User: An aspartate on one strand of my target, an AMP-binding enzyme C-terminal domain-containing protein from Pseudomonadota, draws hydrogen bonds from a stretch of my nanobody's CDR3. What surrounds it?

Target: MIISGGYNVYPKEVEDILNELNQIDETAVFGIPDNDLGERVAAAIVMVKNEQFNQVEIETFVNNKLARYKQPRRYVVLDSLPRNTMGKVQKNELRSKFSRP

Starting nanobody: QVQLQESGGGLVQAGGSLRLSCAASGSKVSAYTNGWYRQAPGKQRELLASISNTGITDYADSVKDRFTISRDNAKNTVYLQINSLKPEDTAVYYCNSQRGSRRLGLLSYWGQGTQVTVSS

Co-folded model of the target and the binder:
């Protein structure tokens, strides 16, 4: 759970919406520190091979599906999500790497 | 086609050191979680060390003060430095690379292994 501007944001809800897009292979939604909000919502995106990242297109889709406070305020594009040897996505590693503006 | 090739094994006296190398082709090691495993005759393969695509390392308790995993992205190679070797460390050592994909599931690749033999 992410607390952004006093609102509860559930990463799975945001991830499920992002995963409706056929050009996205994997998503991980996490909170990063924000001076105004406490936390802001961030999304790590892995594109399907040969698909180009288009933030405006993704934001337009998300804006039609999610309340504004749930929408990611930071997108990062990765070749892959960090996983442990059991195959579980390691959001703590994403927070550590991307906790700077 | 992802391929992993281990090297650097051999015969060493107890107390000695080796550096094992895992050279990758068909993939960038920086996009994978890389691990080193070993298997002695009659025993199950065991995880020794891992390094994530973000550089976070983890070690089995049995080796954490003697073994060090590292990665050189420019050479596309993962290393395992194995120090203070004991006869009990005698095994075939394997490297592994894993990544996830929503469409393809968990992708996992293994090398063929390199023998380490520690004499007393």

Model: That is target Asp25, numbering each chain sequentially rather than by antibody convention. Binder CDR1 and CDR2 meet the target's Asp79–Gly87 loop, and CDR2 also reaches the helix bearing Glu93. All structures and outcomes here are computed, not measured.

User: What does Asn53→Ser/Gly100→Glu do to the binder?

Model: Predicted binding is far weaker. In CDR2, Asn53 hydrogen-bonds to target Ser80 and rests against Pro82, while CDR3's Gly100 grazes target Glu26 and Arg83. The candidate has no reliable pose, so its contacts cannot explain the drop.

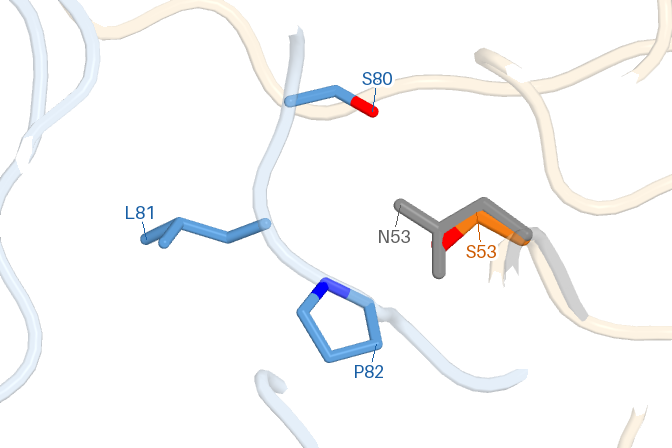
Asn53→Ser overlaid on the earlier pose near Ser80, Leu81 and Pro82, with the old side chain gray, the new orange and target residues blue. In every panel, a dashed line is a polar contact in that particular model; some don't hold up in repeat predictions, and the text doesn't count them.

User: And Asn53→Tyr/Gly100→Trp?

Model: This scores far below the start and cannot be placed confidently. The aromatic rings may crowd the target loop, though their effects cannot be separated.

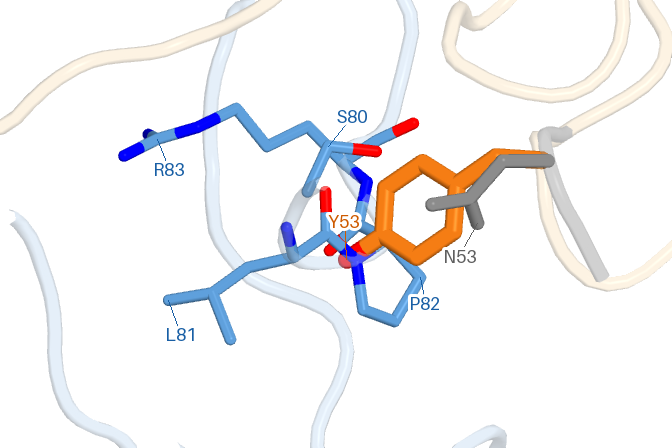
Asn53→Tyr on the earlier pose, beside target Ser80 through Arg83.

User: What about Thr33→Glu in CDR1?

Model: Predicted affinity is much lower. Thr33 hydrogen-bonds to the backbone of target Arg83, and with glutamate no dependable pose emerges. A long, charged side chain probably fits poorly so close to the loop.

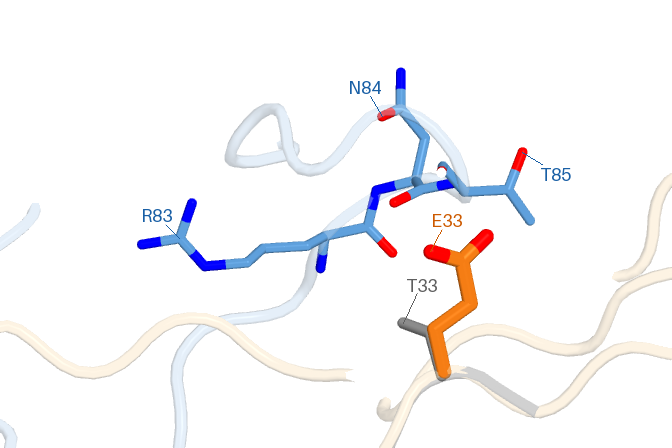
Thr33→Glu on the earlier pose, with target Arg83, Asn84 and Thr85.

User: How does Ile56→Asp/Gly100→Ser fare?

Model: It scores far below the start, with its placement uncertain. CDR2's Ile56 lies against target Glu93, which might repel an aspartate, but the glycine edit could also be responsible.

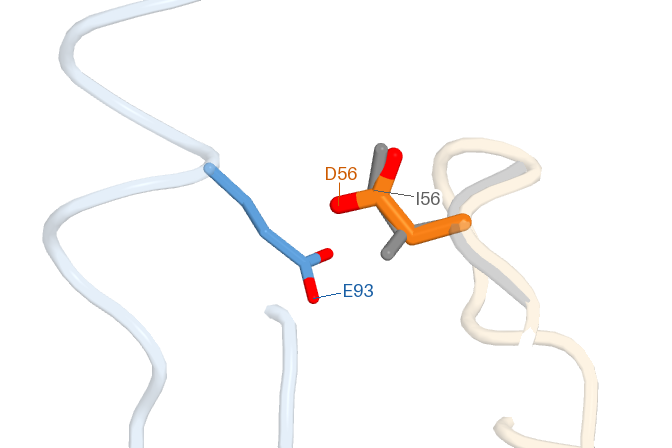
Ile56→Asp on the earlier pose, next to target Glu93.

User: What happens with Asn53→Met/Arg102→Trp?

Model: Predicted binding is much weaker. CDR3's Arg102 hydrogen-bonds to the target backbone at Asn19, Ile24 and Asp25, a network tryptophan is unlikely to reproduce. Methionine also removes Asn53's amide, and no trustworthy pose shows which matters more.

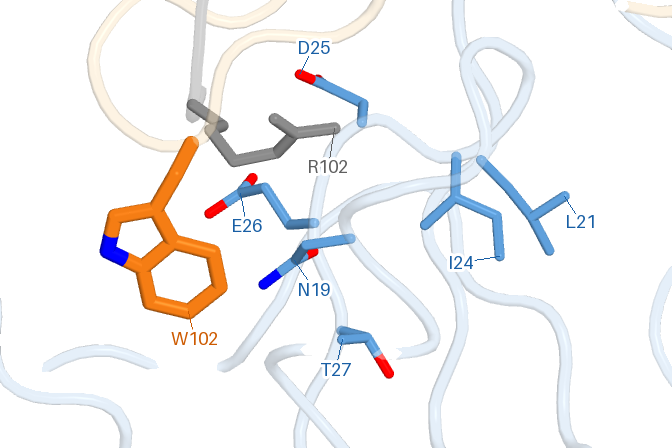
Arg102→Trp among target Asn19, Leu21, Ile24 and Asp25.

User: And Gly100→Asn alone?

Model: It scores far below the start, which remains the working design. Glycine only brushes target Glu26 and Arg83, yet replacing it leaves no settled pose. Perhaps space is tight, or CDR3 needs a backbone shape that glycine adopts most easily.

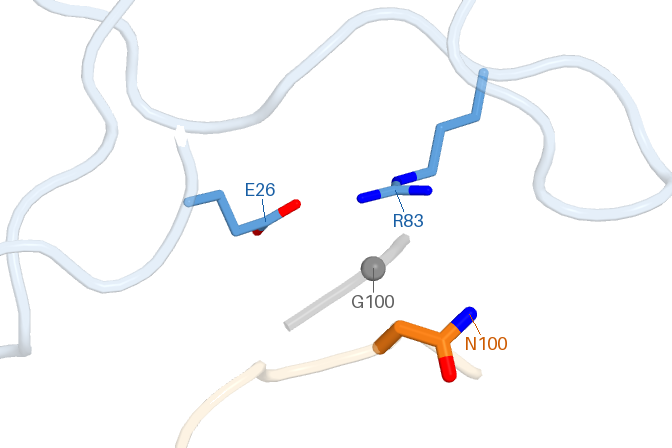
Gly100→Asn near target Glu26 and Arg83.

User: What about Ile56→Val/Arg103→Phe?

Model: Predicted affinity is higher, and this becomes the working design. Valine keeps the contact with target Glu93. In CDR3, Phe103 gives up arginine's hydrogen bonds to target Asn22 and Asp25 and lies against Asp25 and Val48, while binder Arg102 gains bonds to the backbones of target Leu21 and Asp25. The ring plausibly suits nonpolar Val48, but neither edit is tested alone.

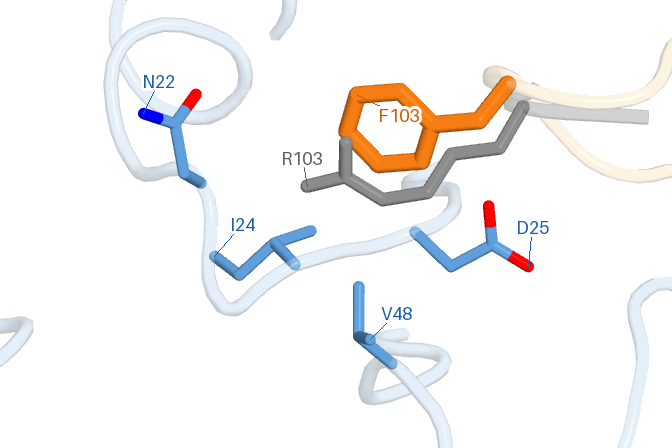
Arg103→Phe with target Asn22, Ile24, Asp25 and Val48.

User: How does Gly100→Ser/Ser101→Ile compare?

Model: It scores far below the working design and lacks a credible pose. Isoleucine has no hydroxyl to replace Ser101's hydrogen bond to target Asp25, although losing the glycine may be enough.

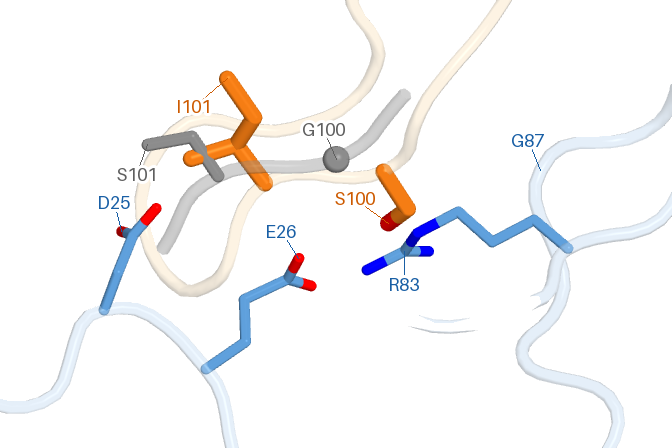
Gly100→Ser/Ser101→Ile on the earlier pose, near target Asp25, Glu26 and Arg83.

User: And Thr33→Leu/Asn53→Arg?

Model: Predicted binding is far weaker, with no reliable placement. Leucine cannot supply threonine's hydrogen bond to target Arg83, and arginine may be too long for Asn53's spot beside target Ser80 and Pro82.

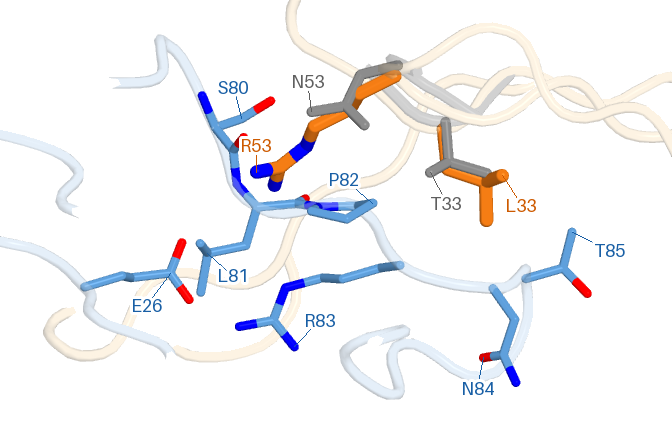
Thr33→Leu/Asn53→Arg on the earlier pose, along target Ser80 through Thr85.

User: What comes of Asn53→Ser/Val56→Tyr?

Model: This candidate scores above the working design and replaces it. Ser53 loses asparagine's hydrogen bonds to target Ser80 and only skims the loop. Tyr56 keeps valine's contact with target Glu93 and adds a hydrogen bond to Ser96, which may outweigh that loss. Serine being tolerated here suggests that Gly100→Glu drove the first candidate's drop.

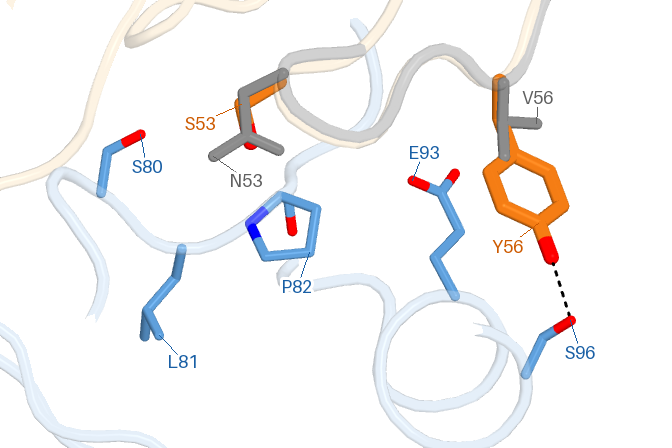
Asn53→Ser/Val56→Tyr with target Ser80, Pro82, Glu93 and Ser96.

User: What about Arg99→Tyr/Phe103→Met in CDR3?

Model: Predicted affinity is far lower. Tyr99 touches target Ser80 in place of arginine's hydrogen bond to the Asp79 backbone. Met103 bonds to target Asp25 through its own backbone but loses the ring's packing against Asp25 and Val48. Binder Arg102 also sheds bonds to target Asn19, Leu21 and Asp25, suggesting a wider disturbance of CDR3.

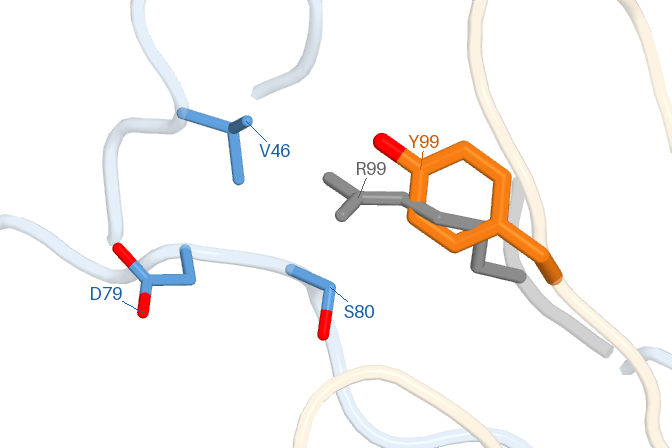
Arg99→Tyr beside target Val46, Asp79 and Ser80.

User: And Thr54→Leu in CDR2?

Model: Predicted binding is stronger, so the edit is kept. Threonine touches target Pro82 and Lys97 and hydrogen-bonds to Glu93. Leucine forgoes that bond and nestles among Pro82, Glu93, Leu94 and Lys97, probably filling a largely nonpolar patch between loop and helix, since even charged residues offer carbon stems to pack against. Binder Tyr56 now leans on target Ser96 and moves its hydrogen bond to the Lys97 backbone.

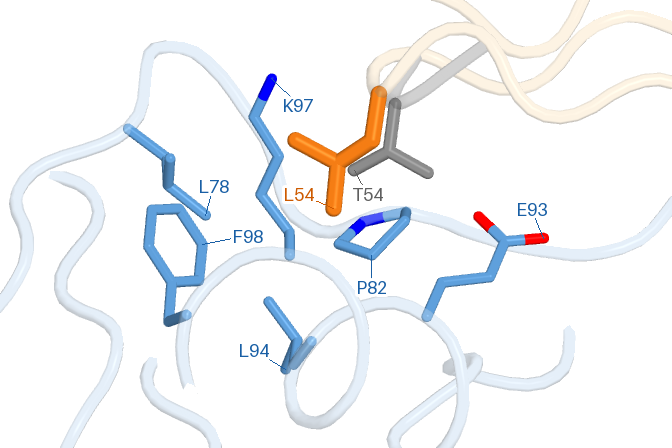
Thr54→Leu among target Pro82, Glu93, Leu94 and Lys97.

User: How does Thr33→Tyr/Gly100→Gln do?

Model: It scores far below the working design. Tyr33 trades threonine's hold on target Arg83 for contact with Asn84 and Thr85, while Gln100 presses against Arg83. Binder Leu47 and Gln98 lose target Thr85, and Tyr56 loses its bond to target Lys97, as though the added bulk shifts the nanobody.

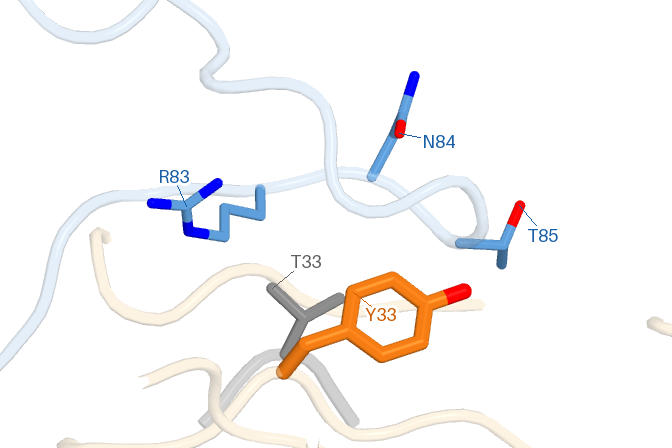
Thr33→Tyr beside target Arg83, Asn84 and Thr85.

User: What about Thr33→Ser/Arg99→Lys?

Model: Predicted affinity is lower. Ser33 retains the hydrogen bond to target Arg83 but not the packing, presumably for want of threonine's methyl group. Lys99 touches target Ser80 instead of bonding to the Asp79 backbone. Either loss could matter, and a new bond from binder Ser53 to target Ser80 evidently does not compensate.

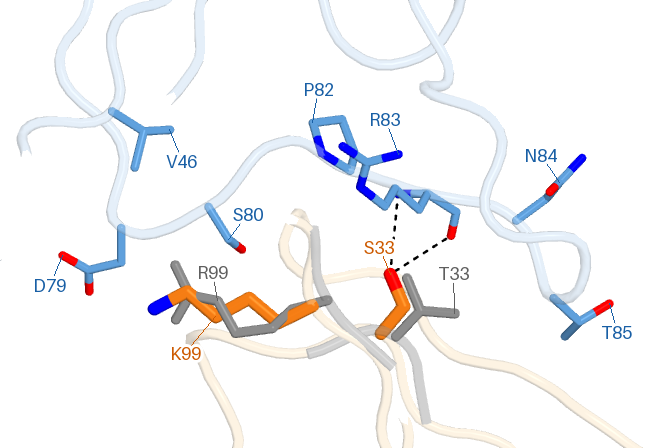
Thr33→Ser/Arg99→Lys with target Asp79, Ser80 and Arg83.

User: And Ala31→Lys/Gln98→Tyr?

Model: This pair scores below the working design. In CDR1, Lys31 keeps alanine's backbone bond to target Ser80 and adds contact with Asp79. In CDR3, Tyr98 meets target Gly87 but loses glutamine's bond to the Thr85 backbone. Binder Arg99 also loses its bond to target Asp79, and binder Thr33 and Leu54 lose some packing, which together may outweigh the gains.

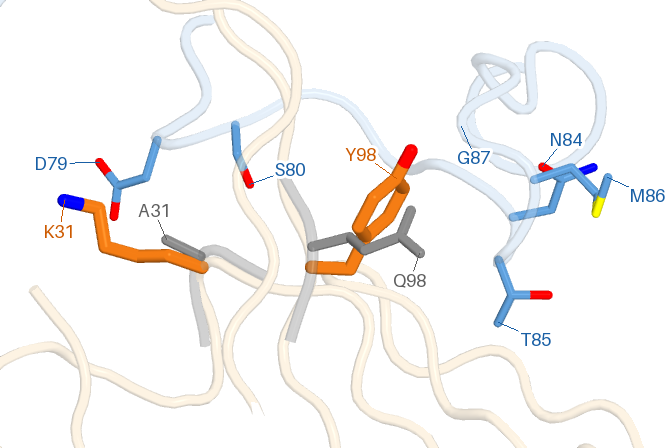
Ala31→Lys/Gln98→Tyr with target Asp79, Ser80, Thr85 and Gly87.

User: What does Thr33→Pro/Tyr56→Phe give?

Model: Much weaker predicted binding. Pro33 loses target Arg83 and makes no consistent contact. Phe56 still rests against target Glu93 and Ser96 but lacks tyrosine's bond to Lys97. Both edits remove a hydroxyl, and proline may also distort CDR1.

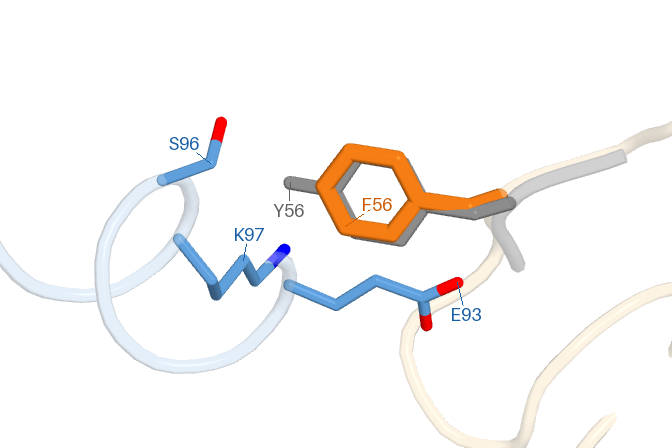
Tyr56→Phe beside target Glu93, Ser96 and Lys97.

User: Which design comes out best, and what does this target want?

Model: The design carrying Asn53→Ser/Thr54→Leu/Ile56→Tyr/Arg103→Phe, which scores far above the start and has a confidently predicted interface.

Final nanobody: QVQLQESGGGLVQAGGSLRLSCAASGSKVSAYTNGWYRQAPGKQRELLASISSLGYTDYADSVKDRFTISRDNAKNTVYLQINSLKPEDTAVYYCNSQRGSRFLGLLSYWGQGTQVTVSS

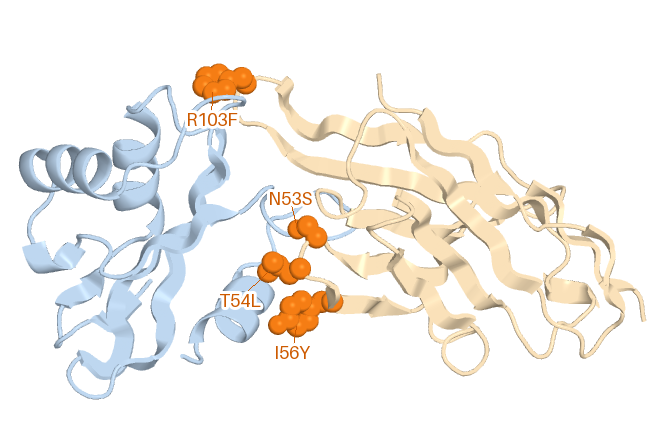
The final complex, with the target pale blue, the binder pale orange and side chains that differ from the start as orange spheres.

The predictions favor hydrogen bonds to the target's backbone, flanked by nonpolar packing. On the binder, that means keeping Thr33, Gln98 and Arg99 for the target's Asp79–Gly87 loop, and Ser101 and Arg102 for the region around target Asp25. For packing, they favor leucine at binder position 54 between loop and helix and, on the evidence of paired edits, tyrosine at 56 along the helix and phenylalanine at 103 against target Val48. Binder position 53 accommodates small, polar serine or asparagine.

They argue against replacing Gly100, despite its faint contact, and against bulk, charge or proline at 33. Even the conservative pairing of serine at 33 with lysine at 99 lowers predicted affinity.